A binder for this DUF1687-domain-containing protein from Sordariaceae faces a chemically mixed surface. Its helices set leucine and isoleucine beside arginine, lysine and glutamate, while the surrounding loops are largely polar. The problem is to cover the nonpolar patches without cutting their polar neighbours off from both water and hydrogen-bond partners.

The target sequence is: MFKFLQPKVLDTITLFHKASNPASIRIATLLKQAAGSGAAVSDNAPAKKSDFELNITEEAPTTEQLRTMLDYVGKTGISSIISNAQNETEALKKFKENGDNLNRPIVVDWNNGKVFTGDNESAILKLLEDLPKKN

The starting antibody Fv, with its heavy and light variable domains, is: VH: EVQLVQSGAEVKKPGESLKISCKGSGLTFTIYFIGWVRQMPGKGLEWMGYIAPSVSETYYSEKFKVQVTISADKSISTAYLQWSSLKASDTAMYYCARSDFLGPGGADYWGQGTLVTVSS VL: DIVMTQTPLSLSVTPGQPASISCRSSQSVVSSNGINLLHWYLQKPGQSPQLLIYEASNRASGVPDRFSGSGSGTDFTLKISRVEAEDVGVYYCMQTFELPETFGQGTKVEIK

Structure prediction before any mutation:
Amino acid sequence: MFKFLQPKVLDTITLFHKASNPASIRIATLLKQAAGSGAAVSDNAPAKKSDFELNITEEAPTTEQLRTMLDYVGKTGISSIISNAQNETEALKKFKENGDNLNRPIVVDWNNGKVFTGDNESAILKLLEDLPKKN
Amino acid sequence: EVQLVQSGAEVKKPGESLKISCKGSGLTFTIYFIGWVRQMPGKGLEWMGYIAPSVSETYYSEKFKVQVTISADKSISTAYLQWSSLKASDTAMYYCARSDFLGPGGADYWGQGTLVTVSS
Amino acid sequence: DIVMTQTPLSLSVTPGQPASISCRSSQSVVSSNGINLLHWYLQKPGQSPQLLIYEASNRASGVPDRFSGSGSGTDFTLKISRVEAEDVGVYYCMQTFELPETFGQGTKVEIK
């Protein structure tokens, strides 16, 4: 009896990157290490390669992606994504007016509904530790 | 213990090439950025750029982007700063410094400096 | 580029007296998660710079508690509660919010 295995669906992590921002550069470097080479991501730790799809982009999120991100952070997190926005409607308006309103860097774990903003390398390192590992 | 040891002082003429080094010990070279900072005689500090050796990516101040090349060799834990053609205005002290991925930014360990003198 | 402006540029202090150095950035250096990406360094005569304060207010390892940092956004202050002879040198603020990373002009601290 021949059985088709389901394709392995990888978790997808997106970084909305700002190449002029040192925190965004550090986060991008951590994510590339974890996805690519499996090089050490902390002092004296053995390198472990994580099994996920990494998308690093300076392009703006789609409107649908932005809505999802705003839903993930909840009411109190909206201004960390779009400055001076108190609610989802206002954030979408400000983003349509100027896509540069996006507060990069933003890391999105689409599969677990997590969003990390700003200079947040410790939280990203913890996220990486919790990802599925390649054996 | 963490150490960054730079190559020795250099006396050069305009138009000559130069490559100075910064060797790290007591650290995992792949989890840090190695940066270069210039200090012209009697002047303050200027950030030139840094490299993430783990991914071989280099980031430059626009002021220095065309003038220097920053590189690293992970196998010997060494970062480099290189000029293809020195100018008298390149006379300065050059420091390497490391930045921690887990840190907030800012360099926490510095090399001893390499004095570069360029005169005809 | 973010311009970092230090005042004063030079400071003569009687030993045991307090000193205060101001650093102002041309734009906010606060990350969206509230971290002030502003650091302080001391370059003692003939030495490499050394980290004193990171993220505006945290003392680096081995830095005496007479050094303290404060401020937020665009205005930052380094204080030395009682200046000692070993504190002489040039103090720099530095931002790591945006490339290029930039230093203030430096403040030279001398003992009277």
């Amino acid at each position: 009896m021949f059985k088709f295995l389901q394709p392995k669906v990888l978790d997808t992590i997106t970084l909305f990157h700002k190449a002029s921002n040192p925190a965004s550069i550090r986060i991008a470097t951590l994510l590339k290490q974890a996805a690519g080479s499996g090089a050490a991501v902390s002092d004296n730790a053995p390198a472990k390669k994580s099994d996920f799809e990494l998308n690093i982009t300076e392009e703006a999120p789609t409107t649908e992606q932005l809505r999802t991100m705003l839903d993930y952070v909840g009411k109190t997190g909206i201004s960390s994504i779009i400055s001076n926005a108190q609610n989802e409607t206002e954030a979408l308006k400000k983003f349509k007016e100027n896509g540069d309103n996006l507060n990069r860097p933003i890391v999105v774990d689409w599969n677990n509904g997590k969003v990390f903003t700003g200079d947040n390398e410790s939280a990203i390192l913890k996220l990486l530790e919790d990802l599925p590992k390649k054996n | 213990e963490v150490q960054l040891v730079q190559s020795g002082a250099e006396v050069k003429k305009p138009g000559e090439s130069l490559k100075i080094s910064c060797k790290g010990s007591g650290l995992t070279f792949t989890i840090y950025f190695i940066g270069w900072v210039r200090q012209m005689p009697g002047k303050g500090l200027e950030w030139m750029g840094y490299i993430a050796p783990s991914v071989s990516e280099t980031y430059y101040s626009e002021k220095f982007k065309v003038q220097v090349t920053i590189s690293a060799d992970k196998s010997i834990s060494t970062a480099y700063l290189q000029w293809s053609s020195l100018k008298a205005s390149d006379t300065a002290m050059y420091y390497c410094a490391r930045s921690d991925f887990l840190g907030p930014g800012g360099a926490d360990y510095w090399g001893q400096g390499t004095l570069v003198t360029v005169s005809s | 580029d973010i311009v970092m402006t230090q005042t004063p540029l030079s400071l003569s202090v009687t030993p045991g007296q307090p000193a205060s150095i101001s650093c102002r950035s041309s734009q906010s250096v606060v990350s969206s998660n509230g971290i002030n990406l502003l650091h302080w360094y001391l370059q003692k005569p003939g030495q490499s710079p050394q980290l004193l304060i990171y993220e505006a207010s945290n003392r680096a390892s081995g830095v005496p508690d007479r050094f303290s940092g404060s401020g937020s956004g665009t205005d930052f202050t380094l204080k030395i509660s009682r200046v000692e002879a070993e504190d002489v040198g040039v103090y720099y603020c530095m931002q790591t919010f945006e490339l290029p990373e930039t230093f203030g002009q430096g403040t030279k601290v001398e003992i009277k």

All structures and outcomes here are a structural model's predictions, plausible but untested by experiment. Binder residues are marked heavy or light and numbered sequentially along each chain; unmarked residues belong to the target. Each candidate is built on and compared with the reference, the best design so far, which is initially the starting Fv.

## Heavy 55 and 101

What happens with heavy Val55Gln/Phe101Thr?

The pair is expected to reduce affinity sharply and is not kept. In the reference, heavy Val55 and heavy Phe101 both rest against the target's Thr29. Making both more polar probably weakens the nonpolar cover over this helix, although the candidate cannot be placed reliably enough to show its contacts.

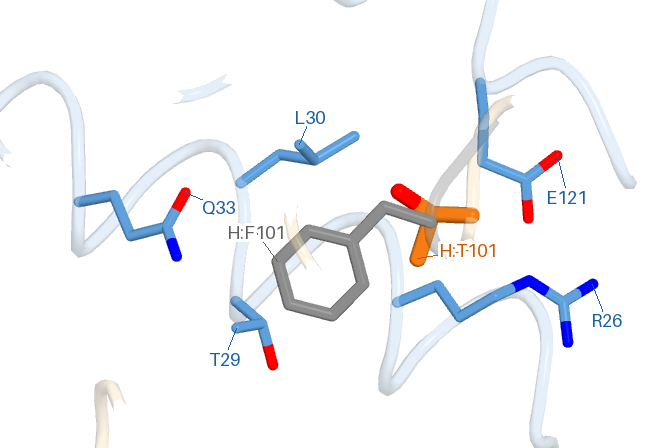
Heavy Phe101Thr is overlaid on the reference pose, with the old side chain gray, the new one orange and target residues, including Arg26, Thr29 and Leu30, blue. The close-ups each come from a single predicted structure, whose polar contacts are dashed; the discussion ignores those that don't recur across predictions.

## Heavy 30 and 57, light 33

How does heavy Thr30Met/Glu57Trp fare with light Asn33Arg?

It is expected to reduce affinity greatly, so the reference stands. Heavy Glu57 forms a salt bridge with Lys32, which tryptophan cannot reproduce. Light Asn33 lies against Gly118 and hydrogen-bonds to the Asp119 backbone, while heavy Thr30 only grazes Gln33 and Ala40. Lost polar pairing or added bulk could be responsible, but the new binding geometry is uncertain.

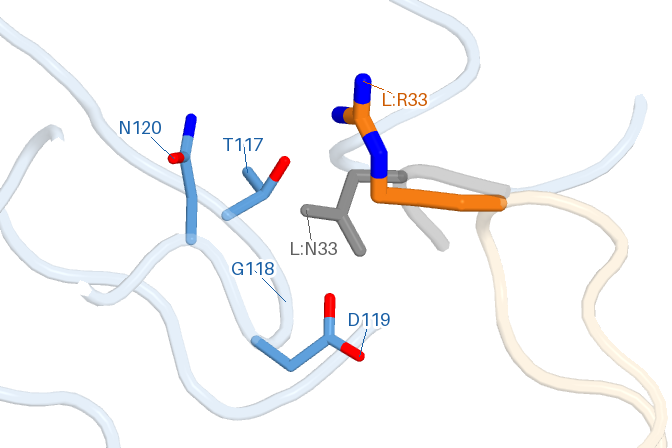
Light Asn33Arg is shown with the target's Thr117, Gly118, Asp119 and Asn120.

## Heavy 54, 57 and 101

What follows from heavy Ser54Asp/Glu57Tyr/Phe101Leu?

This set is expected to reduce affinity steeply and is dropped. It alters three contacts along one helix: the hydrogen bond from heavy Ser54 to Gln33, the salt bridge to Lys32, and the packing of heavy Phe101 against Thr29. No dependable pose emerges. The acid added at heavy 54 apparently does not make up for what is removed.

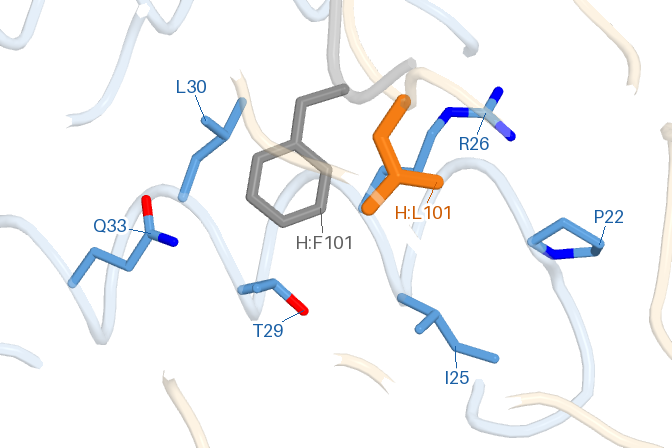
Heavy Phe101Leu is overlaid on the reference pose near the target's Arg26, Thr29 and Leu30.

## Heavy 50 and 57

What is the effect of heavy Tyr50Val/Glu57Gln?

The combination is expected to reduce affinity greatly and is set aside. Heavy Tyr50 reaches Ile25 in the reference, and valine may be too short to do so. Glutamine preserves the size of heavy Glu57 but lacks the charge that complements Lys32. Without a trustworthy model of this complex, either explanation remains possible.

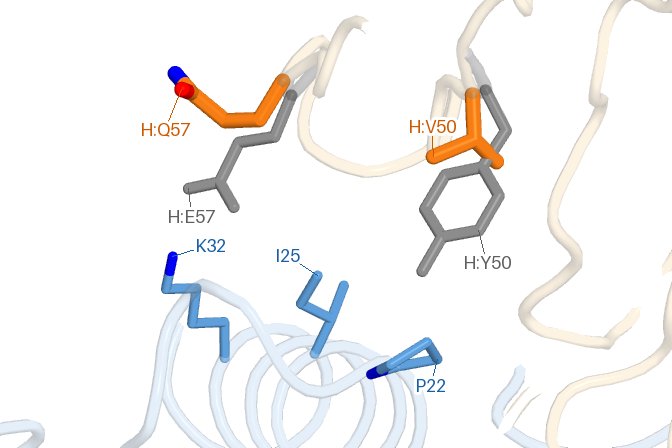
Heavy Tyr50Val/Glu57Gln is laid onto the reference pose beside the target's Pro22, Ile25 and Lys32.

## Heavy 101, light 97

Where does heavy Phe101Trp with light Phe97Arg rank?

It is expected to leave affinity about the same and is not adopted. The larger ring at heavy 101 trades Thr29 for Arg26, Leu30 and Glu121, and heavy Ile31 also reaches Leu30. Light 97 loses its backbone hydrogen bond to Asn21, with the arginine only brushing that region. These gains and losses may cancel.

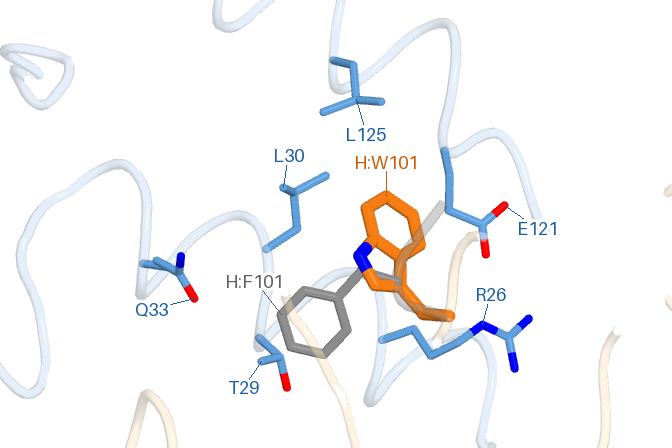
Heavy Phe101Trp appears among the target's Arg26, Thr29, Leu30 and Glu121.

## Heavy 31 and 101

What does heavy Ile31Asn/Phe101Ile do?

It is expected to enhance affinity greatly, and both substitutions enter the reference. Heavy Ile101 touches Thr29 as the phenylalanine does. Heavy 31 gives up its packing against Val41 and Ser42, and the asparagine finds no lasting partner in this model.

These contacts do not explain the gain. A compact branched side chain may fit the helix more easily, and asparagine tolerates water better than isoleucine, but neither substitution can be credited alone.

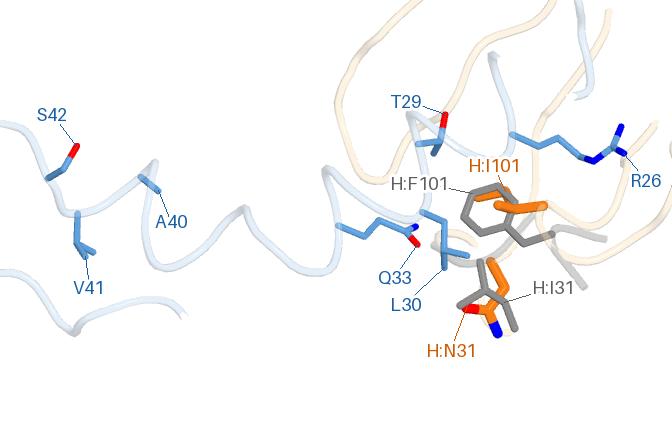
Heavy Ile31Asn/Phe101Ile is shown with the target's Thr29, Leu30, Val41 and Ser42.

## Heavy 52 and 57, light 37

How does heavy Ala52Arg/Glu57Asp with light Leu37Phe compare?

This candidate is expected to reduce affinity sharply and goes no further. In the reference, heavy Ala52 just reaches Thr29, and light Leu37 just reaches Asp119. Arginine may crowd a helix already carrying positive charges, while aspartate at heavy 57 keeps its charge but has less reach toward Lys32. The pose is too uncertain to test either idea.

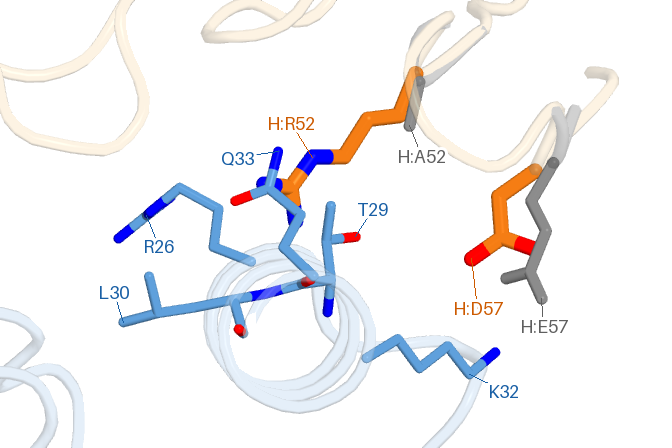
Heavy Ala52Arg/Glu57Asp is overlaid on the reference pose by the target's Arg26, Thr29 and Lys32.

## Heavy 33 and 103

What comes of heavy Phe33Ser/Gly103Glu?

Together they are expected to reduce affinity greatly, and neither is retained. Heavy Phe33 covers Ile25 and Arg26 with a ring that serine cannot replace. Heavy Gly103 skims Arg26 and Glu121, so glutamate there would add bulk and put negative charge near another acid. Both are plausible costs, though no reliable complex is predicted.

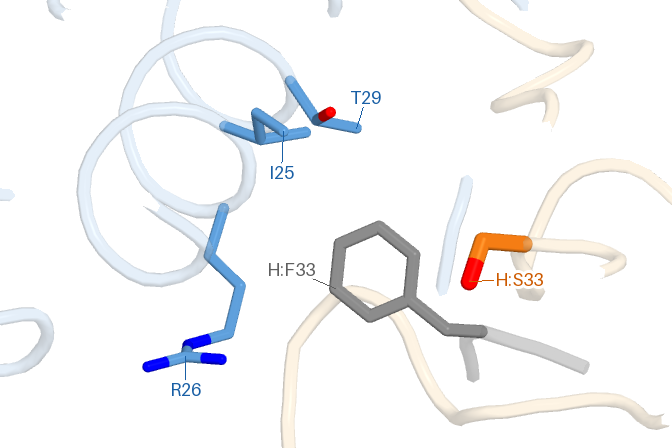
Heavy Phe33Ser is drawn beside the target's Ile25, Arg26 and Thr29.

## Heavy 102, light 37

What if heavy Leu102Ile is paired with light Leu37Tyr?

The pair is expected to enhance affinity and is carried forward. Heavy Ile102 keeps the leucine's contacts with Leu30 and Leu125. Where light Leu37 hardly meets Asp119, tyrosine hydrogen-bonds to it and lies against both it and Ala23. Light Asn33 gains a hydrogen bond to Asp119 as well, and light Ile35 settles against it.

Surrounding this aspartate with donors is a likely benefit, although the two substitutions are not tested separately.

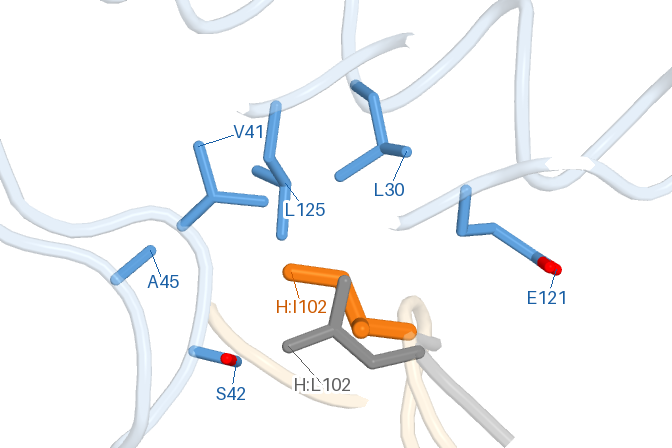
Heavy Leu102Ile is shown among the target's Leu30, Val41, Glu121 and Leu125.

## Heavy 54, light 37 and 98

What results from heavy Ser54Arg with light Tyr37Asn/Glu98Asp?

The set is expected to reduce affinity, leaving the reference in place. Heavy Arg54 still touches Gln33 but lacks the serine's hydrogen bond, and the heavy Thr30 backbone loses its bond to Gln33 too. Light Asn37 bonds to Asp119 without the tyrosine's packing, while light Asn33 loses its bond there. A new hydrogen bond from light Asp98 to Ser20 and added contacts around Gly118 seem insufficient compensation.

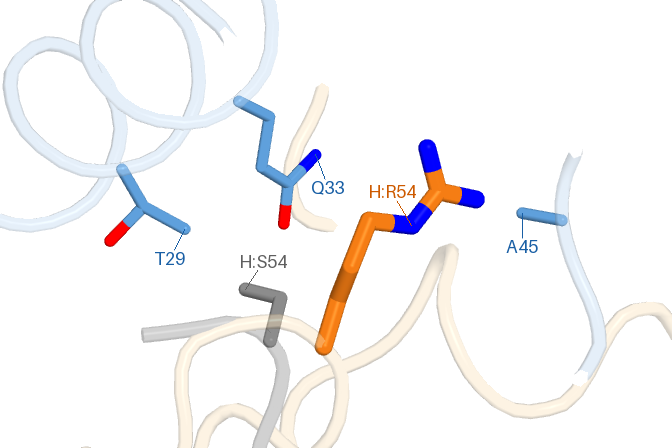
Heavy Ser54Arg appears with the target's Thr29, Gln33 and Ala45.

## Heavy 50 and 102, light 98

How does heavy Tyr50His/Ile102Thr perform with light Glu98Asp?

It is expected to reduce affinity steeply and is discarded. Heavy Tyr50 and light Glu98 make only glancing contact in this reference, whereas heavy Ile102 sits against Leu30 and Leu125. Threonine would bring a hydroxyl and less carbon surface to those leucines. That is a reasonable suspect, but there are three substitutions and no settled pose.

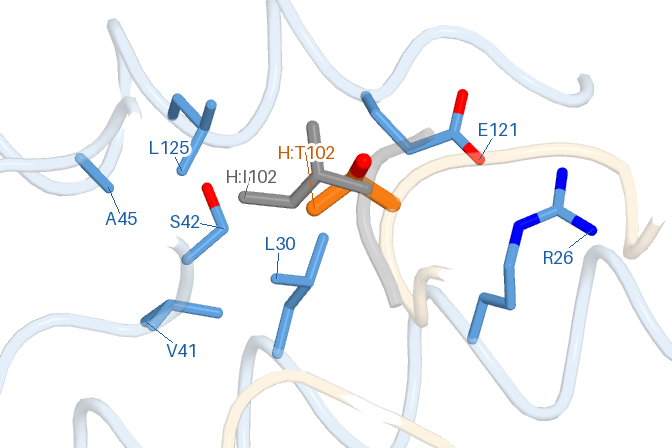
Heavy Ile102Thr is laid onto the reference pose near the target's Leu30, Glu121 and Leu125.

## Heavy 31, light 33

What happens when heavy Asn31Ala accompanies light Asn33Ser?

Affinity is expected to stay roughly level, so the reference is unchanged. Unlike the asparagine in this reference, heavy Ala31 rests on Val41 and Ser42, and heavy Thr28 gains hydrogen bonds to Asp43. Light Ser33 keeps the bond to Asp119 but not the one to the Thr117 backbone, and light Ile35 slips away from Asp119. The two regions may offset each other.

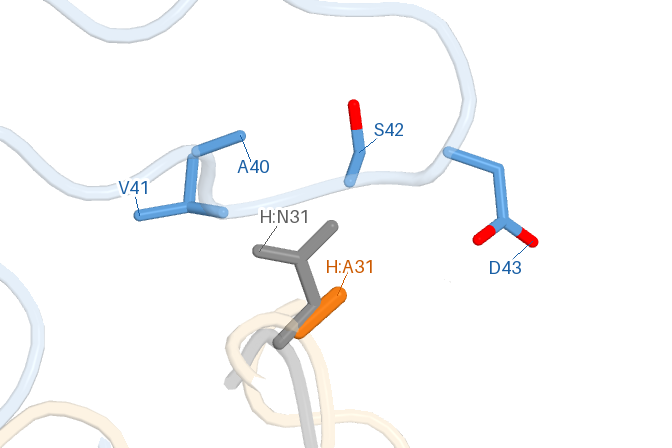
Heavy Asn31Ala is shown beside the target's Ala40, Val41, Ser42 and Asp43.

## Heavy 50, light 33 and 101

Where does heavy Tyr50Met with light Asn33Ser/Glu101Lys stand?

This candidate is expected to enhance affinity and becomes the reference. Flexible, nonpolar heavy Met50 fits against Ile25, which the tyrosine only grazes. Light Ser33 retains the Asp119 hydrogen bond and drops the one to Thr117, while light 101 scarcely meets Pro22 with either charge.

Elsewhere, heavy Ile102 gains contact with Ile124 and a backbone hydrogen bond to Arg26. The whole interface may be seated more closely, with each substitution's share unresolved.

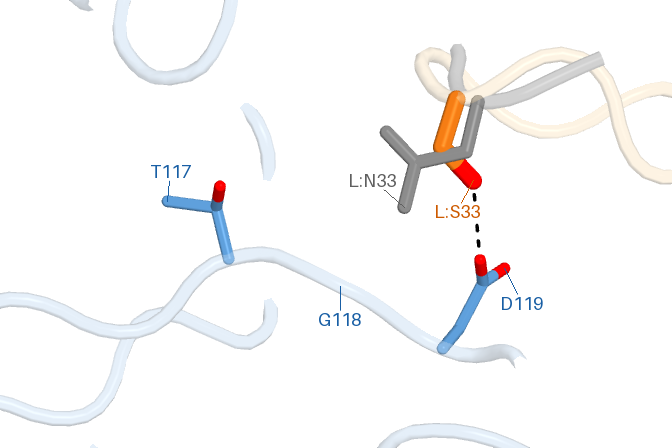
Light Asn33Ser is drawn with the target's Thr117, Gly118 and Asp119.

## Heavy 101 and 102, light 31

What does heavy Ile101Leu/Ile102Asn do alongside light Ser31Glu?

It is expected to reduce affinity greatly and is not kept. Heavy Leu101 holds Thr29 but loses Arg26 and Leu30. Heavy Asn102 merely brushes the patch around Leu30 and Leu125 that isoleucine covers broadly. Light 31 and light 33 both lose their hydrogen bonds to Asp119. Two mismatches seem likely: an amide facing leucines, and an acid facing an acid.

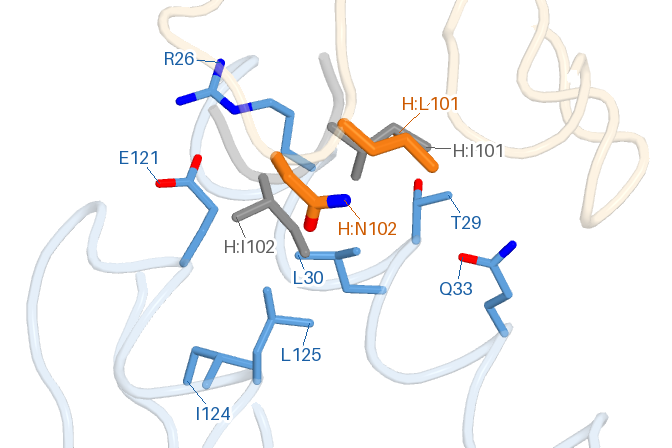
Heavy Ile101Leu/Ile102Asn appears with the target's Arg26, Thr29, Leu30 and Leu125.

## Heavy 54, 101 and 102

How does heavy Ser54Gly/Ile101Phe/Ile102Leu fare?

These substitutions are expected to reduce affinity, and the reference holds. Glycine removes the hydroxyl that bonds to Gln33. Heavy Phe101 keeps its backbone bond to Arg26 but no longer packs against it. Heavy Leu102 loses the isoleucine's backbone bond to Arg26 and its contacts with Leu30, Val41 and Leu128. Shape may therefore matter even among nonpolar residues, though the missing serine clouds the comparison.

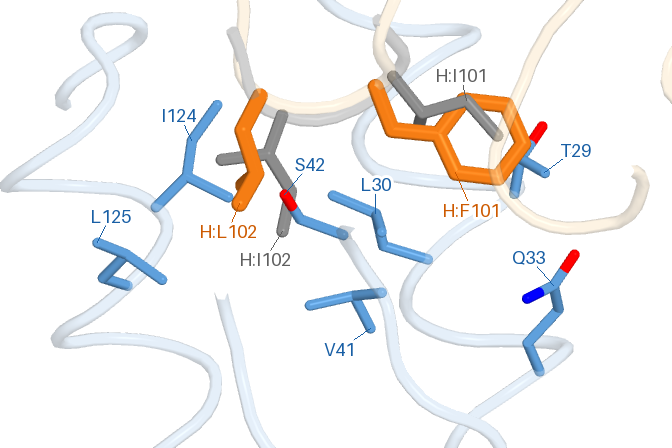
Heavy Ile101Phe/Ile102Leu is shown among the target's Thr29, Leu30, Ile124 and Leu125.

## Light 32, 37 and 97

What is the effect of light Ser32Arg/Tyr37Trp/Phe97Tyr?

The trio is expected to reduce affinity sharply and is set aside. In the reference, light Ser32 touches Asn103, light Tyr37 hydrogen-bonds to Asp119, and the light Phe97 backbone bonds to Asn21. All three replacements are larger, and tryptophan lacks the tyrosine hydroxyl. Crowding or a misplaced donor is conceivable, but the model cannot position this candidate with confidence.

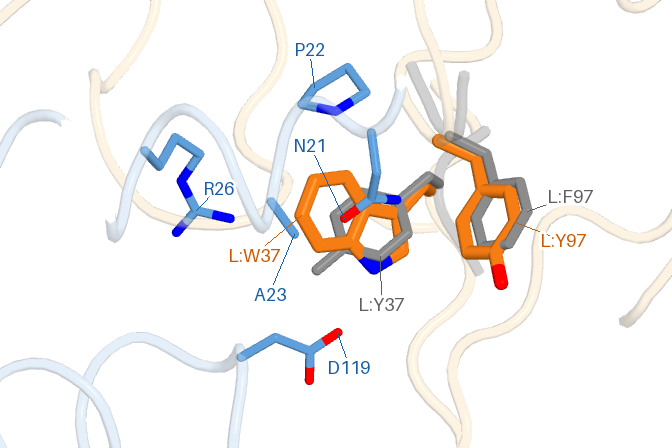
Light Tyr37Trp/Phe97Tyr is overlaid on the reference pose near the target's Asn21, Ala23 and Asp119.

## Light 37 and 99

What follows from light Tyr37Ile/Leu99Tyr?

The pair is expected to reduce affinity greatly and is dropped. Light Ile37 has no side-chain donor for Asp119 and loses steady contact with the target. Light Tyr99 still covers Pro22 and Ile25 but gives up Ser20, including a hydrogen bond between the two backbones. Heavy Met50 also leaves Ile25, and heavy Ile101 leaves Arg26, suggesting a disturbance across both chains.

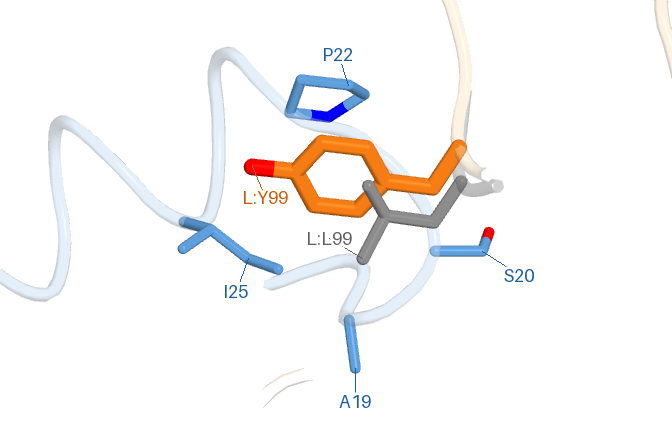
Light Leu99Tyr is drawn beside the target's Ala19, Ser20, Pro22 and Ile25.

## The design and its site

Which design ranks highest overall?

It carries heavy Ile31Asn/Tyr50Met/Phe101Ile/Leu102Ile and light Asn33Ser/Leu37Tyr/Glu101Lys, which together are expected to enhance affinity greatly over the start.

Its sequence is: VH: EVQLVQSGAEVKKPGESLKISCKGSGLTFTNYFIGWVRQMPGKGLEWMGMIAPSVSETYYSEKFKVQVTISADKSISTAYLQWSSLKASDTAMYYCARSDIIGPGGADYWGQGTLVTVSS VL: DIVMTQTPLSLSVTPGQPASISCRSSQSVVSSSGINYLHWYLQKPGQSPQLLIYEASNRASGVPDRFSGSGSGTDFTLKISRVEAEDVGVYYCMQTFELPKTFGQGTKVEIK

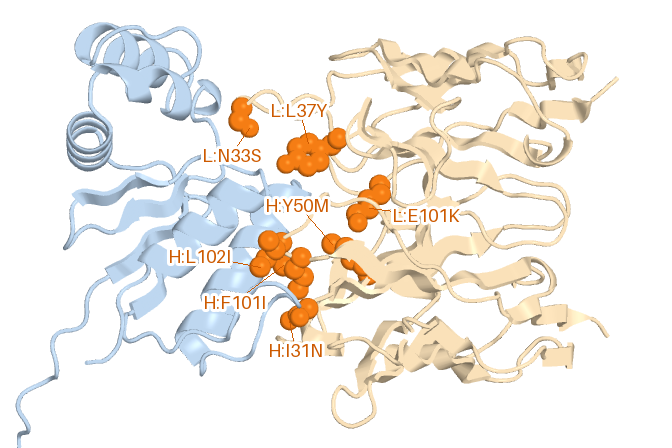
The whole complex shows the target in pale blue and the binder in pale orange, with side chains that differ from the start as orange spheres.

What does this target want from a binder?

The predictions favor a nonpolar centre with isoleucine at heavy 101 and 102. These side chains cover Thr29, Leu30, Ile124, Leu125 and Leu128, while their backbone and that of heavy Gly103 hydrogen-bond to Arg26. Heavy Phe33, heavy Met50, heavy Tyr59 and light Leu99 gather around Ile25.

Around that centre, they favor matched polar partners: heavy Glu57 for Lys32, heavy Ser54 for Gln33, and hydroxyls at light 31, 33 and 37 for Asp119. The backbone at light 97 and 99 holds Asn21 and Ser20. Heavy Asn31 bonds to the loop from Val41 to Asp43 in this design, though its contacts vary between models.

Because the substitutions come in groups, the cautions are inferences. The predictions argue against polar side chains at heavy 101 or 102, removing the ring at heavy 33, replacing heavy Glu57, heavy Ser54 or light Tyr37, and adding negative charge beside Asp119.